Side-chain replacements in a minibinder against a Sphingobacterium lipocalin-like protein

The target, a lipocalin-like domain-containing protein from an unclassified Sphingobacterium: MMIKKSNDKFFILLLSLILVISCRNPVKETLRGNWIIQSMNHDSEDILHTLEANMMSFHKNGECSFARTSKDRLGLGSWYFIKDTLVIDGGISPFSGKYLVEVKTDEDEVLIHLRSAETDIKATKMLLSF

The starting binder, an 86-residue minibinder: DDEEEIDEMLEKLQKKMAKYAKKNGMDWKEVEALLNDKTLKDNFQYMKEVWEYENKGKEISNEDIYDMLFEYLKFKLRIRDRRSQQ

Computed backbone of the complex, before any changes:
């Protein structure tokens, strides 16, 4: 017994809805928040130990905060996307640059990998909002 | 002065985290490892500064700081517990 229905219209509508959701850039929304830096390389040298704190934050207002490389102040910068490229601009080496961004969700753990020409950052998202 | 305040808060957190770990069947020795991690004080100071940045013009209470640090430690404990099962 075969049932013919206009399921093609419903299926096409459902696929169209999925495509609209997929065309959004969820990476920007995921990036907002606070991150624990698990590894950081600059010019292929591990520099994580040079940070006073191994954390970084991306704020809603287009500003970002970085773990200090000196003991004086919280590092501050700007972040925005040009298409799929994350730009971190603030004059704070080694964080400044243009990054490819990859997000991986593994159960309850959200991982991000930021790669630029000189800097490679891997981090885990804190689920706390401040 | 700030160092003494942080140490007092960490002592209170150790007791609360040990209770949390026991209630949830987690290894309390992992709590001790997290509290002895050399990055804890620096990460705590970072989180306080970010909070004050996000909440400009507000004075963060010690209760808010304590809650923030407790949630941080729970998050770290859950991650370590999950990875030990792999």
């Amino acid at each position: 017994m075969m049932i013919k229905k206009s399921n093609d219209k419903f299926f096409i509508l459902l696929l169209s809805l999925i495509l609209v959701i997929s065309c959004r850039n969820p990476v920007k929304e995921t990036l907002r928040g606070n991150w624990i830096i698990q590894s950081m390389n600059h010019d292929s040298e591990d520099i994580l130990h040079t940070l006073e704190a191994n954390m970084m934050s991306f704020h809603k207002n287009g500003e970002c905060s970085f773990a200090r490389t000196s003991k004086d102040r919280l590092g501050l910068g700007s972040w925005y996307f040009i298409k799929d490229t994350l730009v971190i601009d603030g004059g704070i080496s080694p964080f400044s640059g243009k990054y490819l961004v990859e997000v991986k969700t593994d159960e309850d753990e959200v991982l991000i990998h930021l790669r630029s020409a000189e800097t490679d950052i891997k981090a885990t998202k804190m689920l706390l909002s401040f | 002065d700030d160092e003494e305040e942080i140490d007092e808060m960490l002592e209170k957190l150790q007791k609360k985290m040990a209770k949390y770990a026991k209630k949830n069947g987690m290894d309390w020795k992992e709590v001790e490892a997290l509290l002895n991690d050399k990055t804890l004080k620096d990460n705590f100071q970072y989180m306080k500064e970010v909070w004050e940045y996000e909440n400009k013009g507000k004075e963060i209470s010690n209760e808010d700081i304590y809650d923030m640090l407790f949630e941080y430690l729970k998050f770290k404990l859950r991650i370590r517990d999950r990875r030990s099962q792999q």

The site spanned several target strands and loops. The binder's helix 3 lay across target M55, L74 and F130, while helix 4 ran past target I36 toward the acidic loop around D108. All structures and binding effects described here were computed, not measured. Each variant was compared with the parent sequence, meaning the best design up to that point. Residues belong to the binder unless marked as the target's.

The first replacement, R83P, removed a helix 4 arginine that formed a salt bridge with target E109. Predicted binding dropped. Proline made no lasting contact, and F75 slipped off target I36, K125 and M126. Lacking a backbone NH, proline may have disturbed the end of the helix.

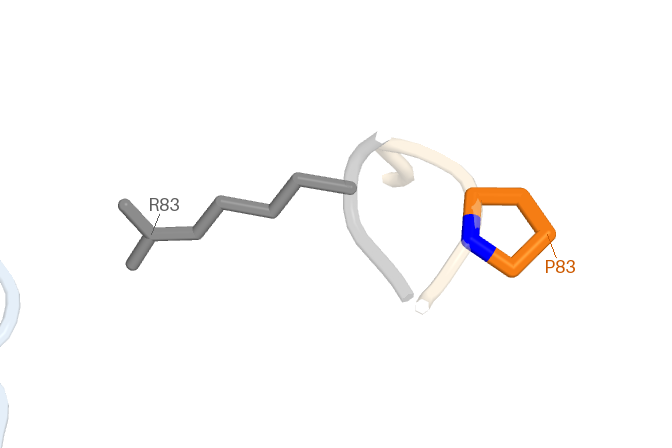
R83P, with the old binder overlaid on the new pose and no target residue near enough to draw; close-ups show old side chains gray, new ones orange and target residues blue. Each close-up shows one of several predicted models, with close polar atoms joined by dashes; some don't hold up in repeat predictions, and the text doesn't count them.

E54I changed a helix 3 glutamate that touched and hydrogen-bonded to target H59. Relative to the parent sequence, it raised predicted affinity and was carried forward. Isoleucine still leaned on the histidine, suggesting that a nonpolar surface served better here than a charged group that is costly to strip of water.

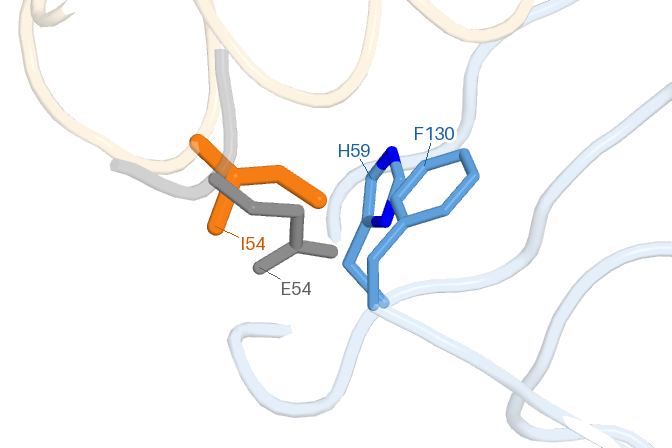
E54I beside target H59 and F130.

D42E+N43G+M47F altered helix 3, where D42 touched target E52 and A53, N43 hydrogen-bonded to target N54, and M47 rested on target M55, M126 and F130. In the model, this looked like a large step backward, with no reliable binding arrangement. Glycine cannot make asparagine's side-chain hydrogen bonds, and phenylalanine may have been too bulky, but neither was tested alone.

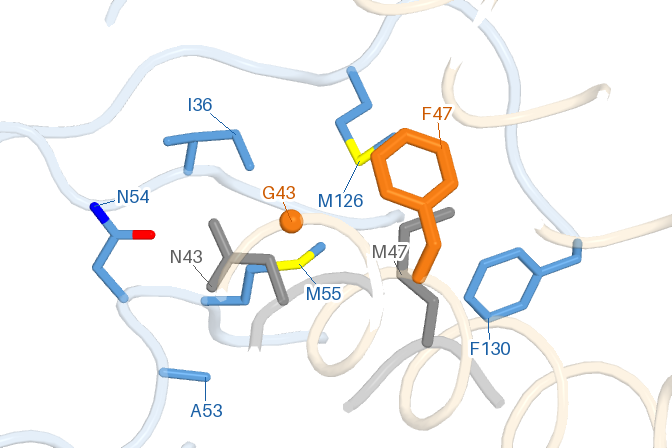
M47F and N43G overlaid on the earlier pose, near target N54, M55, M126 and F130.

Y46H replaced a helix 3 tyrosine nestled among target A53, M55, M56, S65, F66, A67 and L74, with hydrogen bonds to target S57 and the backbone of target S57 and S65. It yielded a far looser predicted binder. Histidine touched only target M55 and F66, probably because it was too short to fill the pocket or reach the serines.

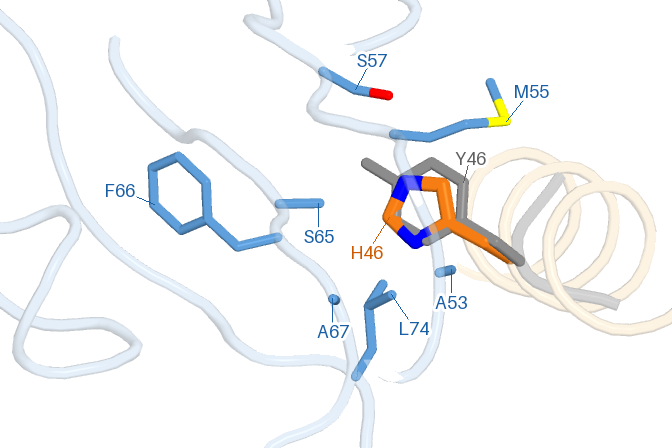
Y46H among target M55, S57, S65, F66 and L74.

F75Q changed a helix 4 ring that now lay against target D108, E109 and L127. This variant was predicted to bind about as well as the parent sequence and was not kept. Glutamine still touched target L127 and hydrogen-bonded to the backbone of target D108, perhaps offsetting the loss of the ring.

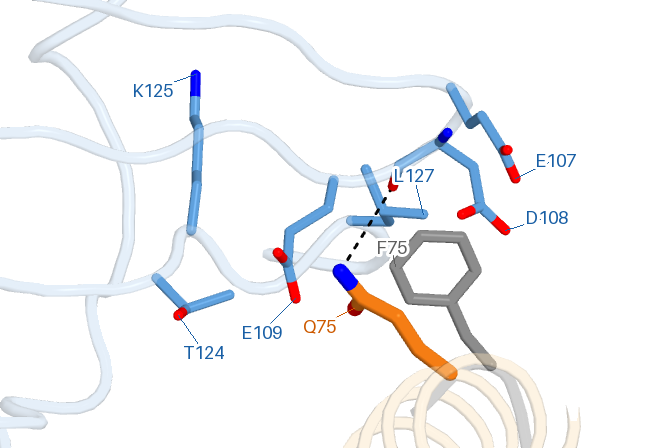
F75Q near target D108, E109 and L127.

M47L+F75Q+R83A combined that replacement with changes to the methionine on target M55, M126 and F130 and to the arginine, by then paired with target D106. Predicted binding rose, and this became the parent sequence. Leucine kept methionine's partners and added target N34, Q75 bonded to the backbone of target D108, and alanine made no steady contact. The loop residue I60 also reached target F130. No single replacement could be credited, but the salt bridge at 83 appeared dispensable.

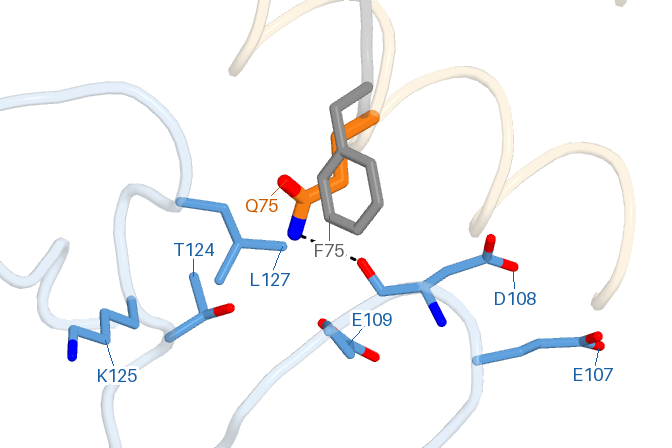
F75Q, from M47L+F75Q+R83A, near target D108, E109 and L127.

M68V shortened a helix 4 side chain that lay along target L128, S129 and F130. It lowered predicted affinity. Valine missed target S129, and I60 lost hold of target F130. A short, beta-branched residue probably covered this tail of the target less well, and it also suits a helix less.

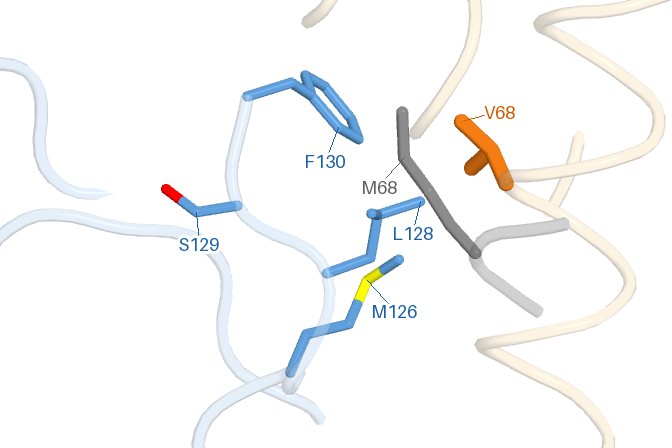
M68V beside target L128, S129 and F130.

D42S replaced the aspartate touching target E52 and A53. By the prediction, it was a wash, and the parent sequence stayed. Serine kept target A53 and hydrogen-bonded to the backbone of target E52, so the negative charge seemed to matter little.

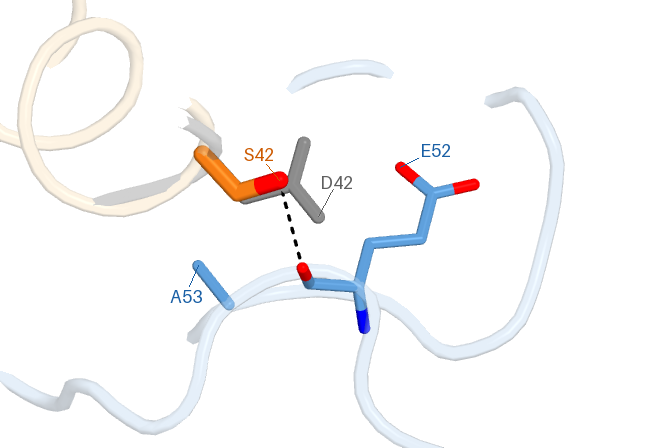
D42S beside target E52 and A53.

In N55H+I79L+R82K, N55 had no steady target partner, I79 touched target D108 and E109, and R82 formed salt bridges with target E107 and D108. The combination gave a looser predicted binder. Histidine stayed out of contact, leucine kept only target E109, and lysine merely grazed target E107. Q75 also let go of target D108. A weaker grip on the acidic loop was a plausible cause.

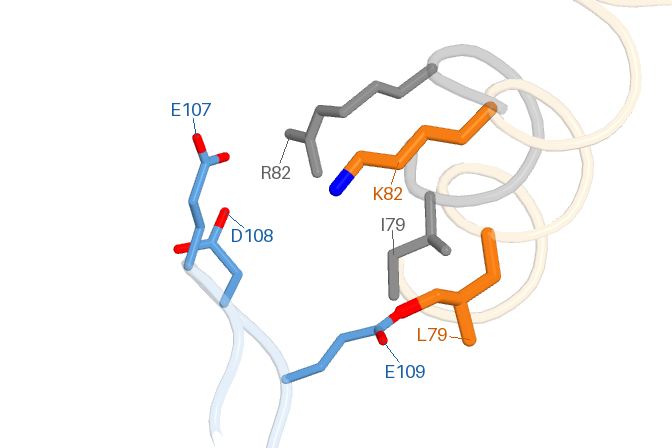
I79L and R82K near target E107, D108 and E109.

M68I+Q75R+R82K changed the methionine along target L128 to F130, the glutamine bonded to target D108, and the arginine bridging target E107 and D108. It was predicted to bind worse than the parent sequence. R75 preserved the backbone bond, but lysine paired only with target E107. Isoleucine traded target S129 for M126, and I60 again left target F130. Either the lysine or the branched residue at 68 could have been responsible.

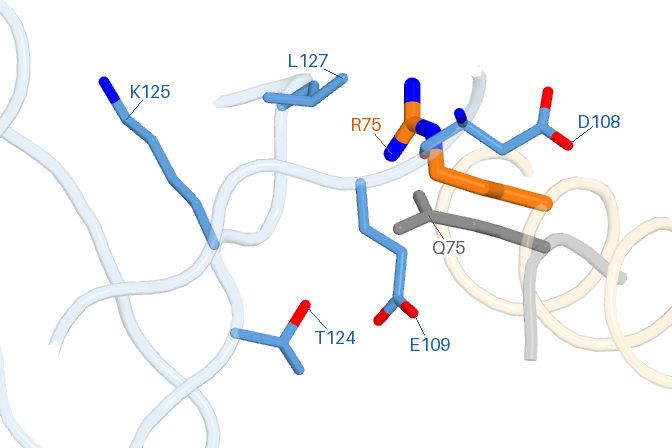
Q75R near target D108, E109 and L127.

K38L+L47Q+Y72E involved a lysine without steady target contact, the leucine on target N34, M55, M126 and F130, and a tyrosine on target I36 and T124. Computed binding fell sharply. L38 reached target I36, Q47 lost target N34, and E72 shifted to target M126 and L127. N43 also lost its bond to the backbone of target N54. Placing polar groups against largely nonpolar surfaces probably outweighed any new contacts.

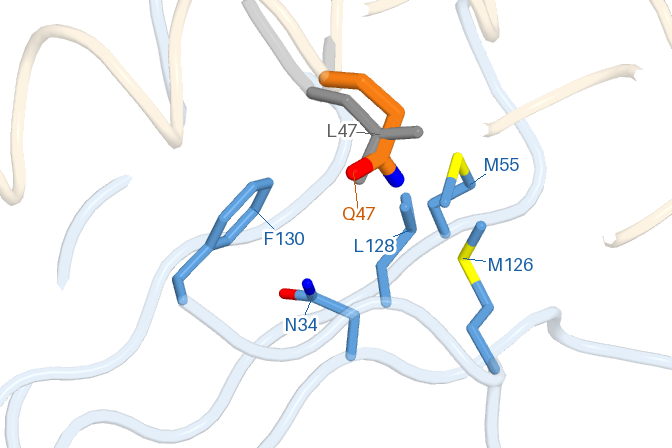
L47Q among target N34, M55, M126 and F130.

T39K+I79L+A83E changed a threonine that grazed target N54, the isoleucine on target D108 and E109, and an alanine clear of the target. Predicted affinity stayed near baseline, and nothing was carried forward. Lysine hydrogen-bonded to the backbone of target L48 and L51, leucine kept only target E109, and glutamate found no partner. R82 swapped target D108 for D106. Gains and losses may have cancelled.

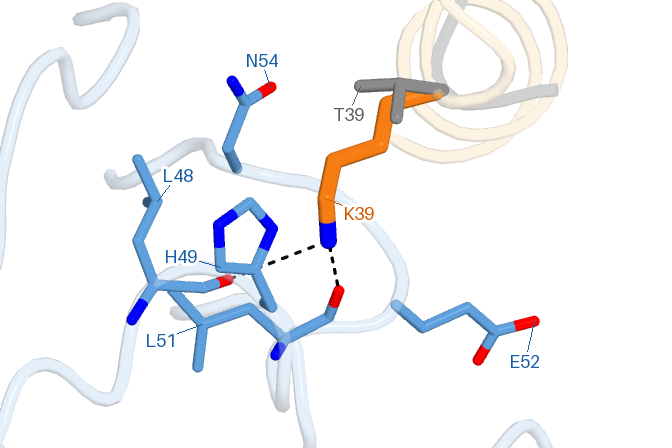
T39K near target L48, L51 and N54.

E49D+Y53F+I79L altered the glutamate on target L74, a tyrosine that touched target L76 and hydrogen-bonded to target E63, and I79 on the acidic loop. As modelled, it was a step backward. Aspartate gained a salt bridge with target R73, but phenylalanine had no hydroxyl for target E63. Leucine moved to target T124, and I60 left target F130. Since I79L had been tolerated in the preceding combination, the missing hydroxyl was a reasonable, though unproven, suspect.

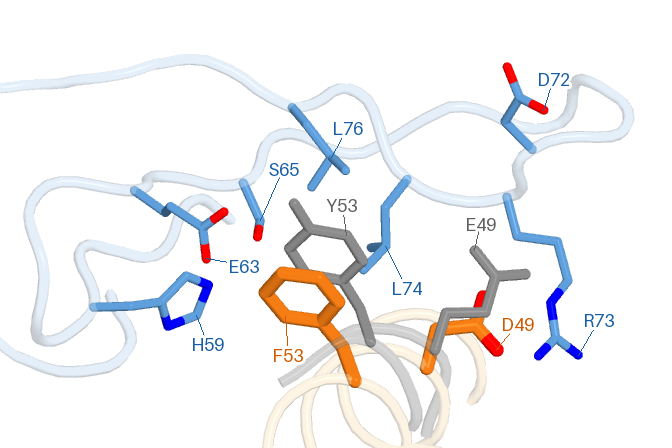
Y53F and E49D near target H59, E63, R73, L74 and L76.

L47W+E71D+I79R replaced the leucine beside target M55 and M126, a glutamate on target L128, and the isoleucine on target D108 and E109. It produced a much looser predicted binder that the model could not place with confidence. Tryptophan may have overfilled the space at 47, although the other replacements could have contributed.

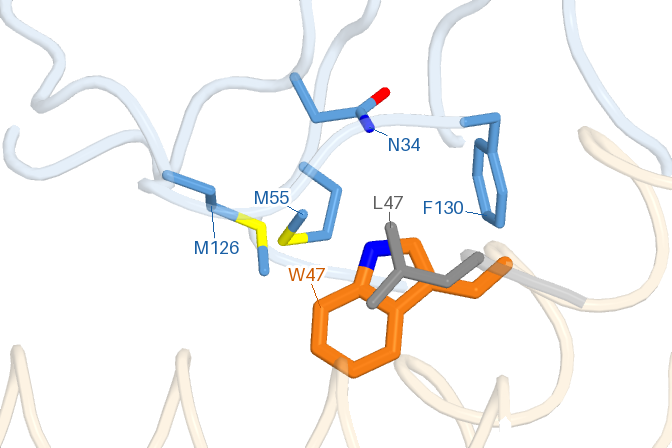
L47W among target N34, M55, M126 and F130.

L47P+Y72H+R78M changed the same leucine, the tyrosine on target I36 and T124, and an arginine with no lasting target contact. This variant was predicted to bind far worse than the parent sequence, and no dependable complex emerged. Proline in the middle of helix 3 may have distorted the main binding surface, though its effect was not isolated.

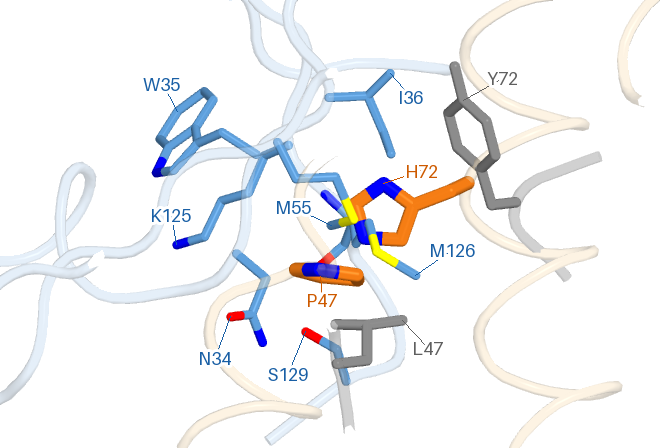
L47P and Y72H overlaid on the earlier pose, near target N34, I36, M55 and M126.

I79N put a polar side chain in place of the isoleucine on target D108 and E109. Predicted binding stayed about level, and the parent sequence was retained. Asparagine hydrogen-bonded to target E109 and K76 to target Q38, while Q75 lost its backbone bond to target D108, apparently an even trade.

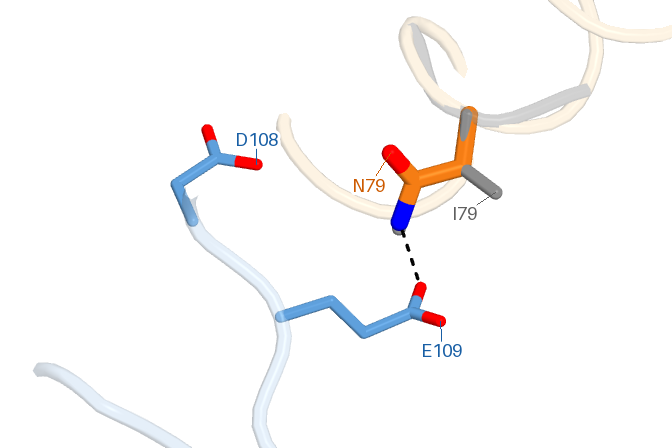
I79N beside target D108 and E109.

The best design overall was M47L+E54I+F75Q+R83A, predicted to bind far better than the starting binder, with a confidently modelled interface: DDEEEIDEMLEKLQKKMAKYAKKNGMDWKEVEALLNDKTLKDNFQYLKEVWEYINKGKEISNEDIYDMLFEYLKQKLRIRDRASQQ

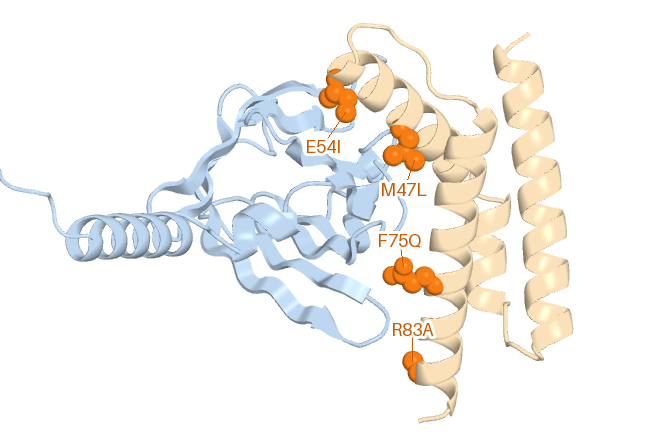
The final complex, with the target pale blue, the binder pale orange and side chains that differ from the start as orange spheres.

The predictions favored a binder anchored by helix 3. Position 46 called for tyrosine, filling the pocket by target M55 and F66 and bonding to target S57 and S65. Position 47 suited a medium-sized nonpolar residue such as leucine, since every combination with an aromatic, glutamine or proline there did far worse. Isoleucine was preferred to glutamate at 54, and it joined V50, W51, I60 and M68 around target F130. Methionine at 68 did better than valine.

With less certainty, because they were changed only in combinations, the predictions favored keeping N43 for target N54, Y53 for target E63, Y72 for target I36 and R82 for the acidic loop. Positions 42, 75 and 79 accepted neutral polar side chains with little effect, and 83 needed no charge. The replacements to avoid were proline in the helices, shorter side chains at 46 and 68, and probably bulky or polar ones at 47.